# Fitting a minibinder to the dehydratase FabZ

A histidine sits on a loop of FabZ, the 3-hydroxyacyl-ACP dehydratase of bacterial fatty acid synthesis. Nearby lie a nonpolar patch and the edge of a β-sheet, and a 66-residue minibinder is modelled across all three.

Target sequence: MSEALISARTTQTIAHFYPHRHPFLLVDRIEEAGPDQAVGIKAVTATEPWFTGHFPERPVLPGVILLEAMAQVGRFLKPLDRELLSSRLARIDAVKFLREAVPGDVLRMVATSEGELGDVSKYKVVASVDDEPCASAQFTVHSVLAPAAGTPAGARA

Starting binder sequence: GNLYGYEQNIEMSDETYDNLRSGSGPMTFIVDGEEYSVEVEENDTLASLMALHRILEEAQEKKEAQ

Every structure and every effect on binding described here comes from computation, with nothing measured in the laboratory.

The binder's first strand runs along target residues Ala90 to Phe97, pairing backbone to backbone. Its first helix meets target Arg88, and its second covers target Phe24, Pro62, Val64, Ile65 and the loop histidine, His54. Each round mutates the best design so far and is compared with it.

## Round 1: asparagine 9 to tryptophan

Mutating asparagine 9 to tryptophan puts the binder far behind in the prediction. The original strand residue hydrogen-bonds to the backbone of target Ala94, whereas the mutant cannot be placed reliably. A bulky indole probably fits poorly where a small amide serves.

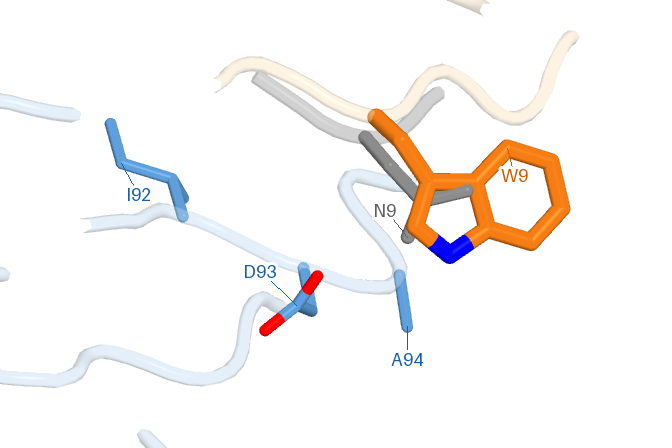
Asparagine 9 to tryptophan near target Ile92, Asp93 and Ala94, with the old side chain gray, the new one orange and the target's residues blue. Here and below, any dashes link polar atoms that lie close in one sampled model; only those that persist from model to model count as bonds in the text.

## Round 2: tyrosine 4 to aspartate

With tyrosine 4 changed to aspartate, the design comes out behind in the prediction. The loop tyrosine lies against target Phe97, Arg99 and Glu100, while aspartate only grazes that stretch, suggesting that the ring's broad surface is useful. Binder Arg21 also loses its hydrogen bond to target His20.

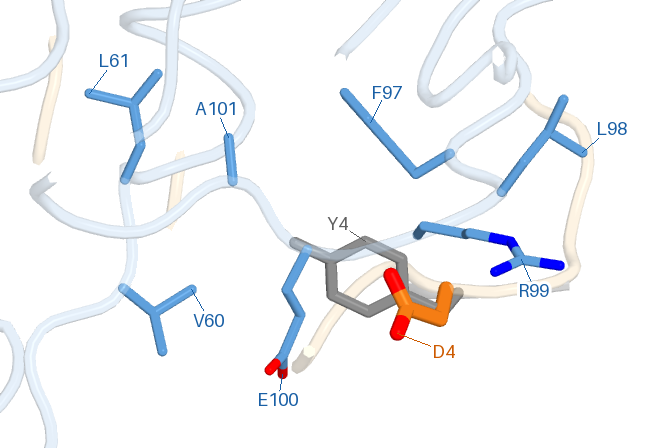
Tyrosine 4 to aspartate, with target residues including Phe97, Arg99 and Glu100.

## Round 3: leucine 49 to alanine

Leucine 49 to alanine also falls behind in the prediction. From the second helix, leucine reaches target Phe24 and Ile65; alanine meets only Val64. Binder Leu46 and His53 lose contacts too, so the larger side chain may help seat the whole helix.

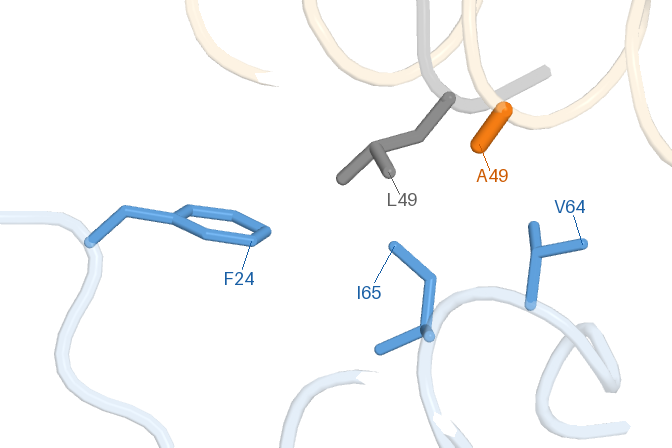
Leucine 49 to alanine beside target Phe24, Val64 and Ile65.

## Round 4: isoleucine 10 to leucine

The prediction places isoleucine 10 to leucine behind. Both isomers rest on target Ile92 and pair with its backbone, so local contacts do not explain the result, although binder Arg21 again loses its bond to target His20. Isoleucine's β-branched shape may suit a strand better.

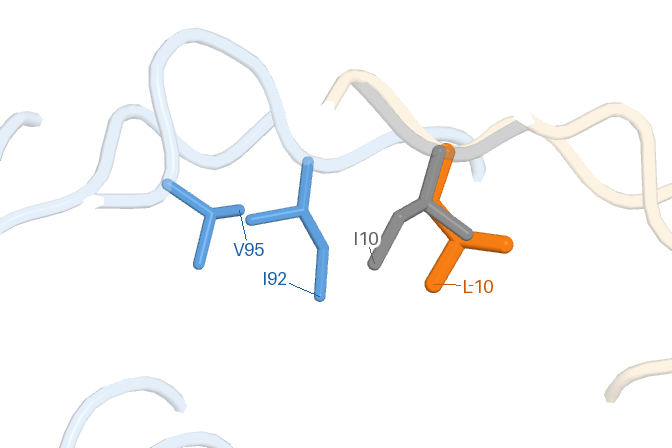
Isoleucine 10 to leucine beside target Ile92 and Val95.

## Round 5: mutations at 3, 4, 14 and 49

Leucine 3 to proline, tyrosine 4 to leucine, aspartate 14 to glutamate and leucine 49 to methionine together come out behind in the prediction. The binder's loop loosens as Pro3 slips from target Phe97 and Leu4 misses Glu100. Binder Glu14 gains a hydrogen bond to target His142, and Met49 adds contacts with target Val64 and Glu68, but no single effect can be separated.

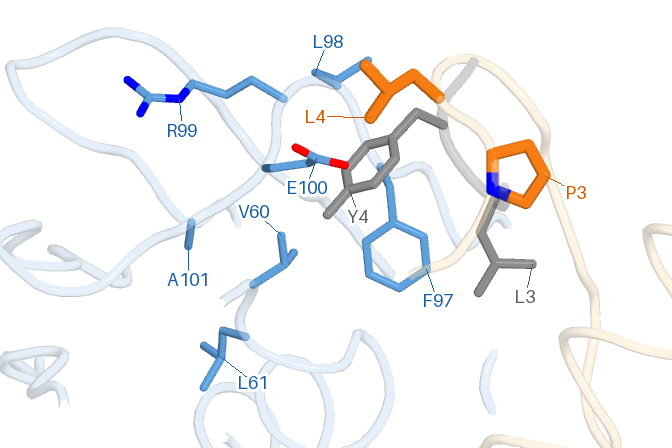
Tyrosine 4 to leucine and leucine 3 to proline near target Phe97, Arg99 and Glu100.

## Round 6: mutations at 7, 21, 52 and 53

Combining glutamate 7 to aspartate, arginine 21 to proline, leucine 52 to glycine and histidine 53 to asparagine leaves the design far behind in the prediction. No dependable complex emerges. The original residues touch target Lys96, Glu68, Val64 and His54, respectively, among others. Proline and glycine both tend to destabilize helices, which may contribute.

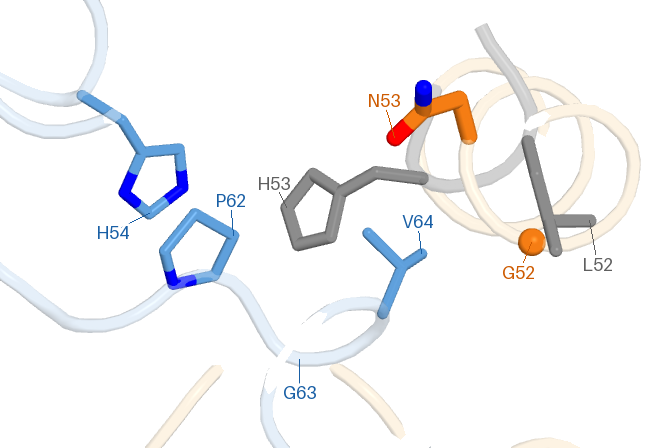
Histidine 53 to asparagine and leucine 52 to glycine near target His54, Pro62, Gly63 and Val64.

## Round 7: histidine 53 to valine

Histidine 53 to valine lands far behind in the prediction. The histidine, on the second helix, hydrogen-bonds to target His54 and leans on Pro62 and Val64. With valine, the binder's placement becomes uncertain, plausibly because this short side chain offers neither reach nor a polar group.

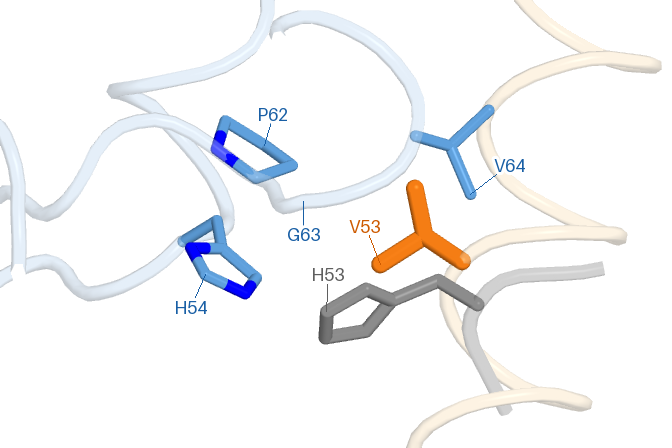
Histidine 53 to valine near target His54, Pro62, Gly63 and Val64.

## Round 8: mutations at 10, 12, 21 and 52

A variant carrying isoleucine 10 to tryptophan, methionine 12 to arginine, arginine 21 to phenylalanine and leucine 52 to methionine comes out far behind in the prediction. It has no trustworthy docked arrangement. Bulk and charge replace strand residues that lay against target Ile92 and Leu89, a possible cause that four simultaneous changes leave unproven.

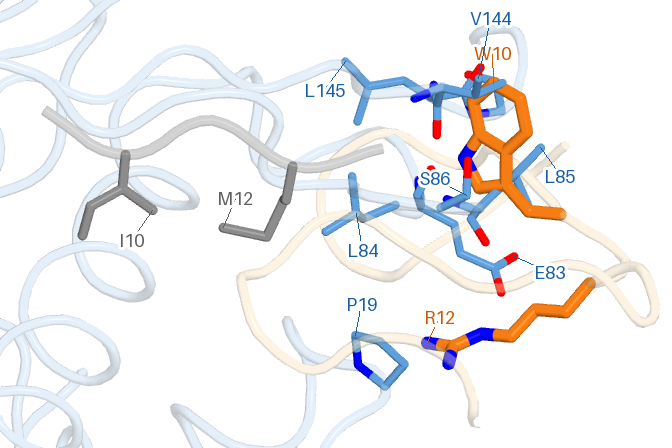
Isoleucine 10 to tryptophan and methionine 12 to arginine, overlaid on the earlier design's pose, with target Pro19, Glu83 to Ser86 and Val144 to Ala146.

## Round 9: histidine 53 to glutamine

Histidine 53 to glutamine comes out ahead in the prediction and is carried forward. Glutamine keeps the packing against target Pro62 and Val64, and trades the hydrogen bond to His54 for bonds to the backbone of Gly63 and Val64. Its flexible amide seems well suited to these main-chain groups at the start of a target helix.

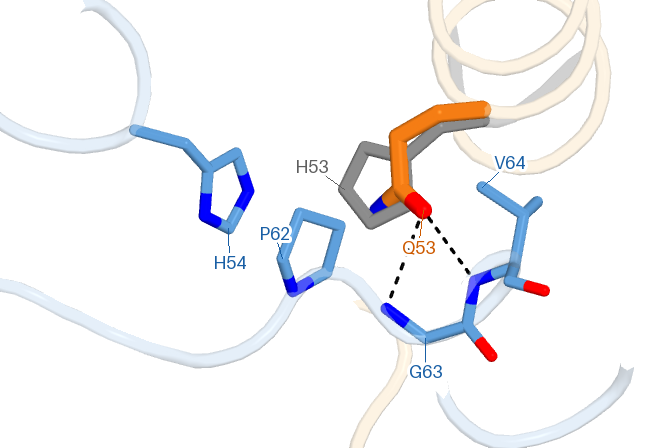
Histidine 53 to glutamine beside target His54, Pro62, Gly63 and Val64.

## Round 10: glutamine 8 to alanine

Glutamine 8 to alanine finishes about level in the prediction and is not kept. This strand position pairs through its backbone, so the side chain appears dispensable. The bond to target Val95 survives and that to Ala94 goes, while binder Asn2 and Tyr6 gain hydrogen bonds to target Glu100 and Phe97.

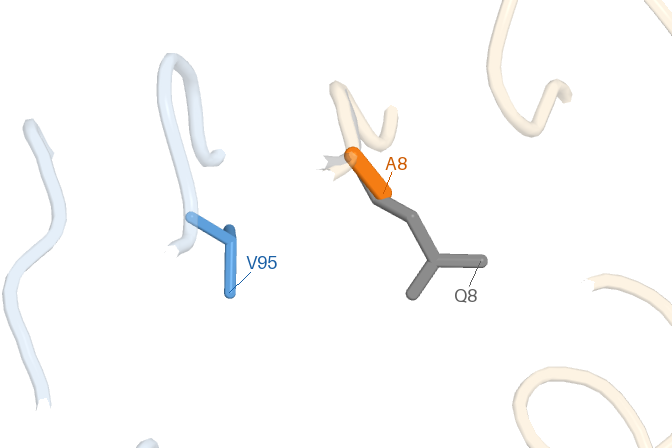
Glutamine 8 to alanine beside target Val95.

## Round 11: mutations at 4, 7, 11 and 21

Tyrosine 4 to threonine, glutamate 7 to tryptophan, glutamate 11 to tryptophan and arginine 21 to leucine jointly drop behind in the prediction. The tryptophans preserve packing on target Ala94, Lys96 and Arg91, but salt bridges to target Arg91 and Glu68 vanish. Binder Thr4 merely brushes target Phe97. The cost cannot be assigned to any one loss.

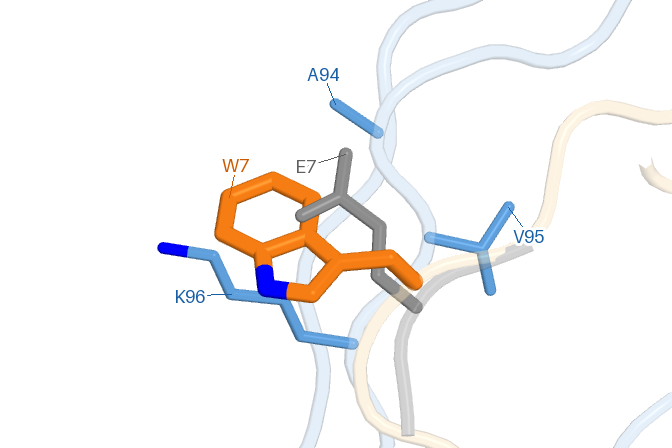
Glutamate 7 to tryptophan beside target Ala94, Val95 and Lys96.

## Round 12: mutations at 4, 7, 14 and 53

Changing tyrosine 4 to histidine, glutamate 7 to arginine, aspartate 14 to threonine and glutamine 53 to methionine sends the design far behind in the prediction. Its position on the target is unresolved. Methionine cannot reproduce the amide's hydrogen bonds, and arginine brings positive charge toward target Lys96; either might contribute.

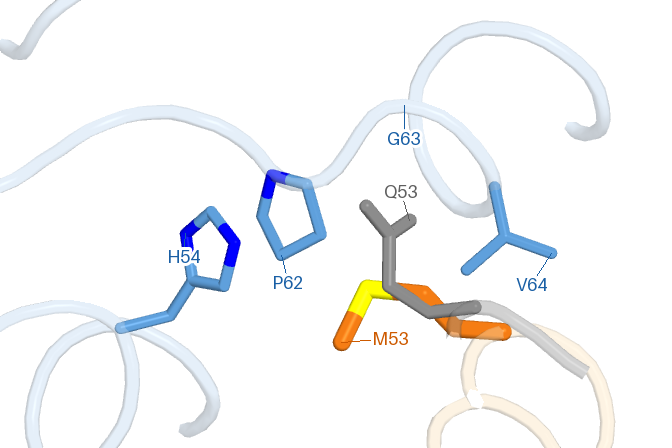
Glutamine 53 to methionine near target His54, Pro62, Gly63 and Val64.

## Round 13: mutations at 5, 8, 45 and 53

Glycine 5 to phenylalanine, glutamine 8 to histidine, threonine 45 to proline and glutamine 53 to histidine end up behind in the prediction. Binder His8 keeps its strand pairing, but Phe5 loses the backbone bond to target Phe97 and Pro45 leaves target Phe24. Binder His53 returns to target His54, undoing the gain of round 9, which probably explains some of the decline.

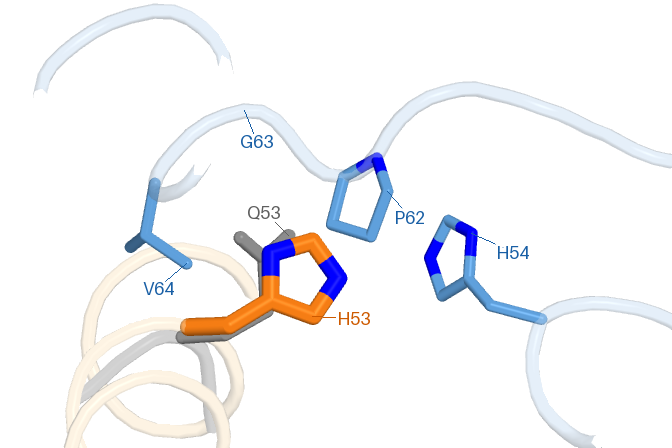
Glutamine 53 to histidine beside target His54, Pro62, Gly63 and Val64.

## Round 14: asparagine 9 to isoleucine

For asparagine 9 to isoleucine, the prediction is far behind. In the best design so far, asparagine touches target Asp93 and hydrogen-bonds to the Ala94 backbone. Isoleucine only skims this stretch, and neighboring binder Gln8 loses its own bond to target Ala94.

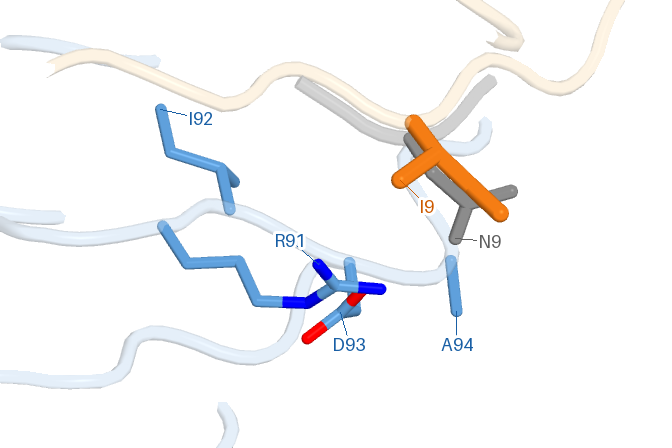
Asparagine 9 to isoleucine beside target Arg91 to Ala94.

## Round 15: asparagine 9 to methionine

Asparagine 9 to methionine likewise comes out far behind in the prediction. Methionine packs against target Arg91 and Asp93 but makes no bond to Ala94. Three differently shaped hydrophobic replacements now point to that hydrogen bond as the likely requirement.

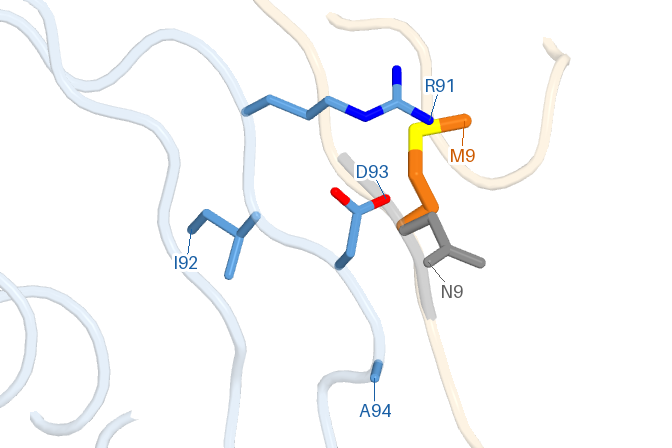
Asparagine 9 to methionine beside target Arg91 to Ala94.

## Round 16: methionine 12 to phenylalanine

Methionine 12 to phenylalanine trails behind in the prediction. The ring spreads over target Leu89, Ala90 and Arg91, and binder Asp14 gains a salt bridge to target Arg88. However, the backbone bond to target Ala90 disappears, as does binder Ile10's packing on target Ile92. The rigid ring may disturb the strand pairing.

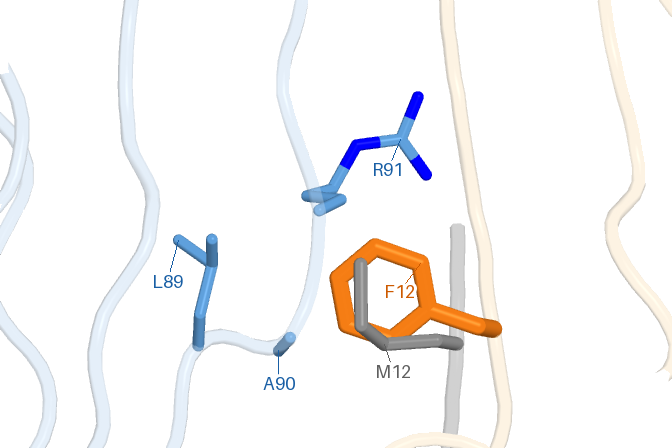
Methionine 12 to phenylalanine beside target Leu89, Ala90 and Arg91.

## Round 17: arginine 21 to methionine

Arginine 21 to methionine moves ahead in the prediction and joins the best design so far. This first-helix position gives up a salt bridge to target Glu68 for only glancing contact with Phe24 and Glu68. The contacts do not explain the gain, though a neutral side chain may be easier to accommodate near the nonpolar patch.

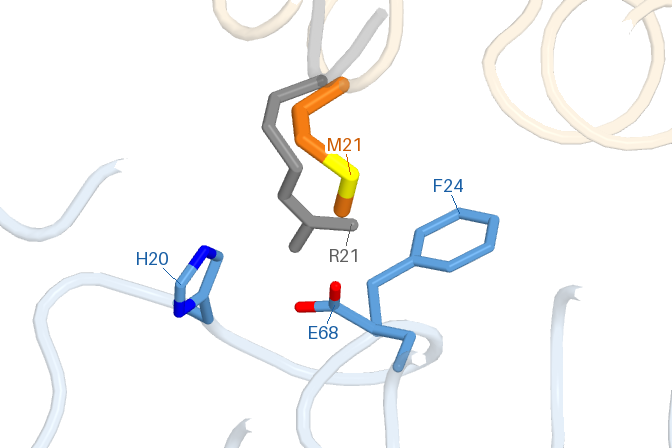
Arginine 21 to methionine near target His20, Phe24 and Glu68.

## Round 18: mutations at 6, 8, 41 and 52

Tyrosine 6 to methionine, glutamine 8 to alanine, glutamate 41 to asparagine and leucine 52 to phenylalanine together come out ahead in the prediction and are kept. Where tyrosine made only fleeting contact, binder Met6 packs against target Phe97 and pairs with its backbone, although binder Tyr4 leaves that ring and Glu7 leaves target Ala94. Binder Ala8 retains both backbone bonds, Phe52 still covers target Val64, and loop position 41 has no lasting target contact. Met6 is a plausible contributor, but it is never tested alone.

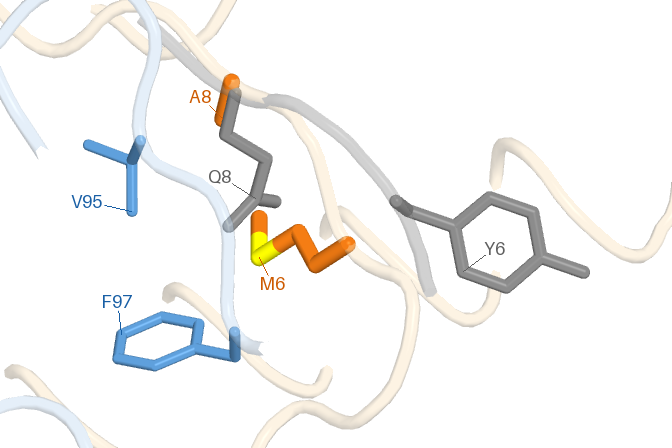
Glutamine 8 to alanine and tyrosine 6 to methionine beside target Val95 and Phe97.

## The resulting design

The best design overall carries the mutations of rounds 9, 17 and 18. It comes out far ahead of the start in the prediction, with a confidently modelled interface.

Final binder sequence: GNLYGMEANIEMSDETYDNLMSGSGPMTFIVDGEEYSVEVNENDTLASLMAFQRILEEAQEKKEAQ

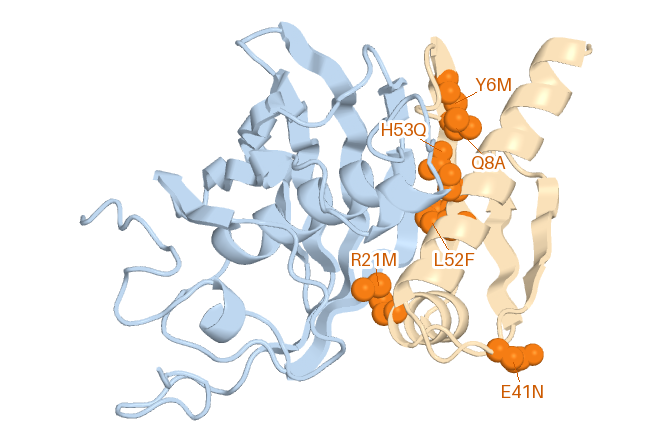
The final complex, with the target pale blue, the binder pale orange and side chains that differ from the start as orange spheres.

## What FabZ wants from a binder

The predictions favor a strand paired along target Ala90 to Phe97. On the binder, that means asparagine at 9 to bond with the target's Ala94 backbone, isoleucine at 10 against target Ile92, and flexible methionine at 12 against target Leu89. Position 8 can be small, and tyrosine is preferred to aspartate at loop position 4. Binder Glu11 and Asp18 keep salt bridges to target Arg91 and Arg88, though neither is tested alone.

On the helices, the predictions favor glutamine at 53, bonded to the backbone of target Gly63 and Val64, and leucine at 49 against target Phe24 and Ile65. Methionine is preferred to arginine at 21. The best combination also includes methionine at 6 and phenylalanine at 52.

They disfavor hydrophobic replacements at 9, valine at 53, alanine at 49, leucine at 10 and phenylalanine at 12. Across this site, added packing appears to be a poor trade for hydrogen bonds to the target's backbone.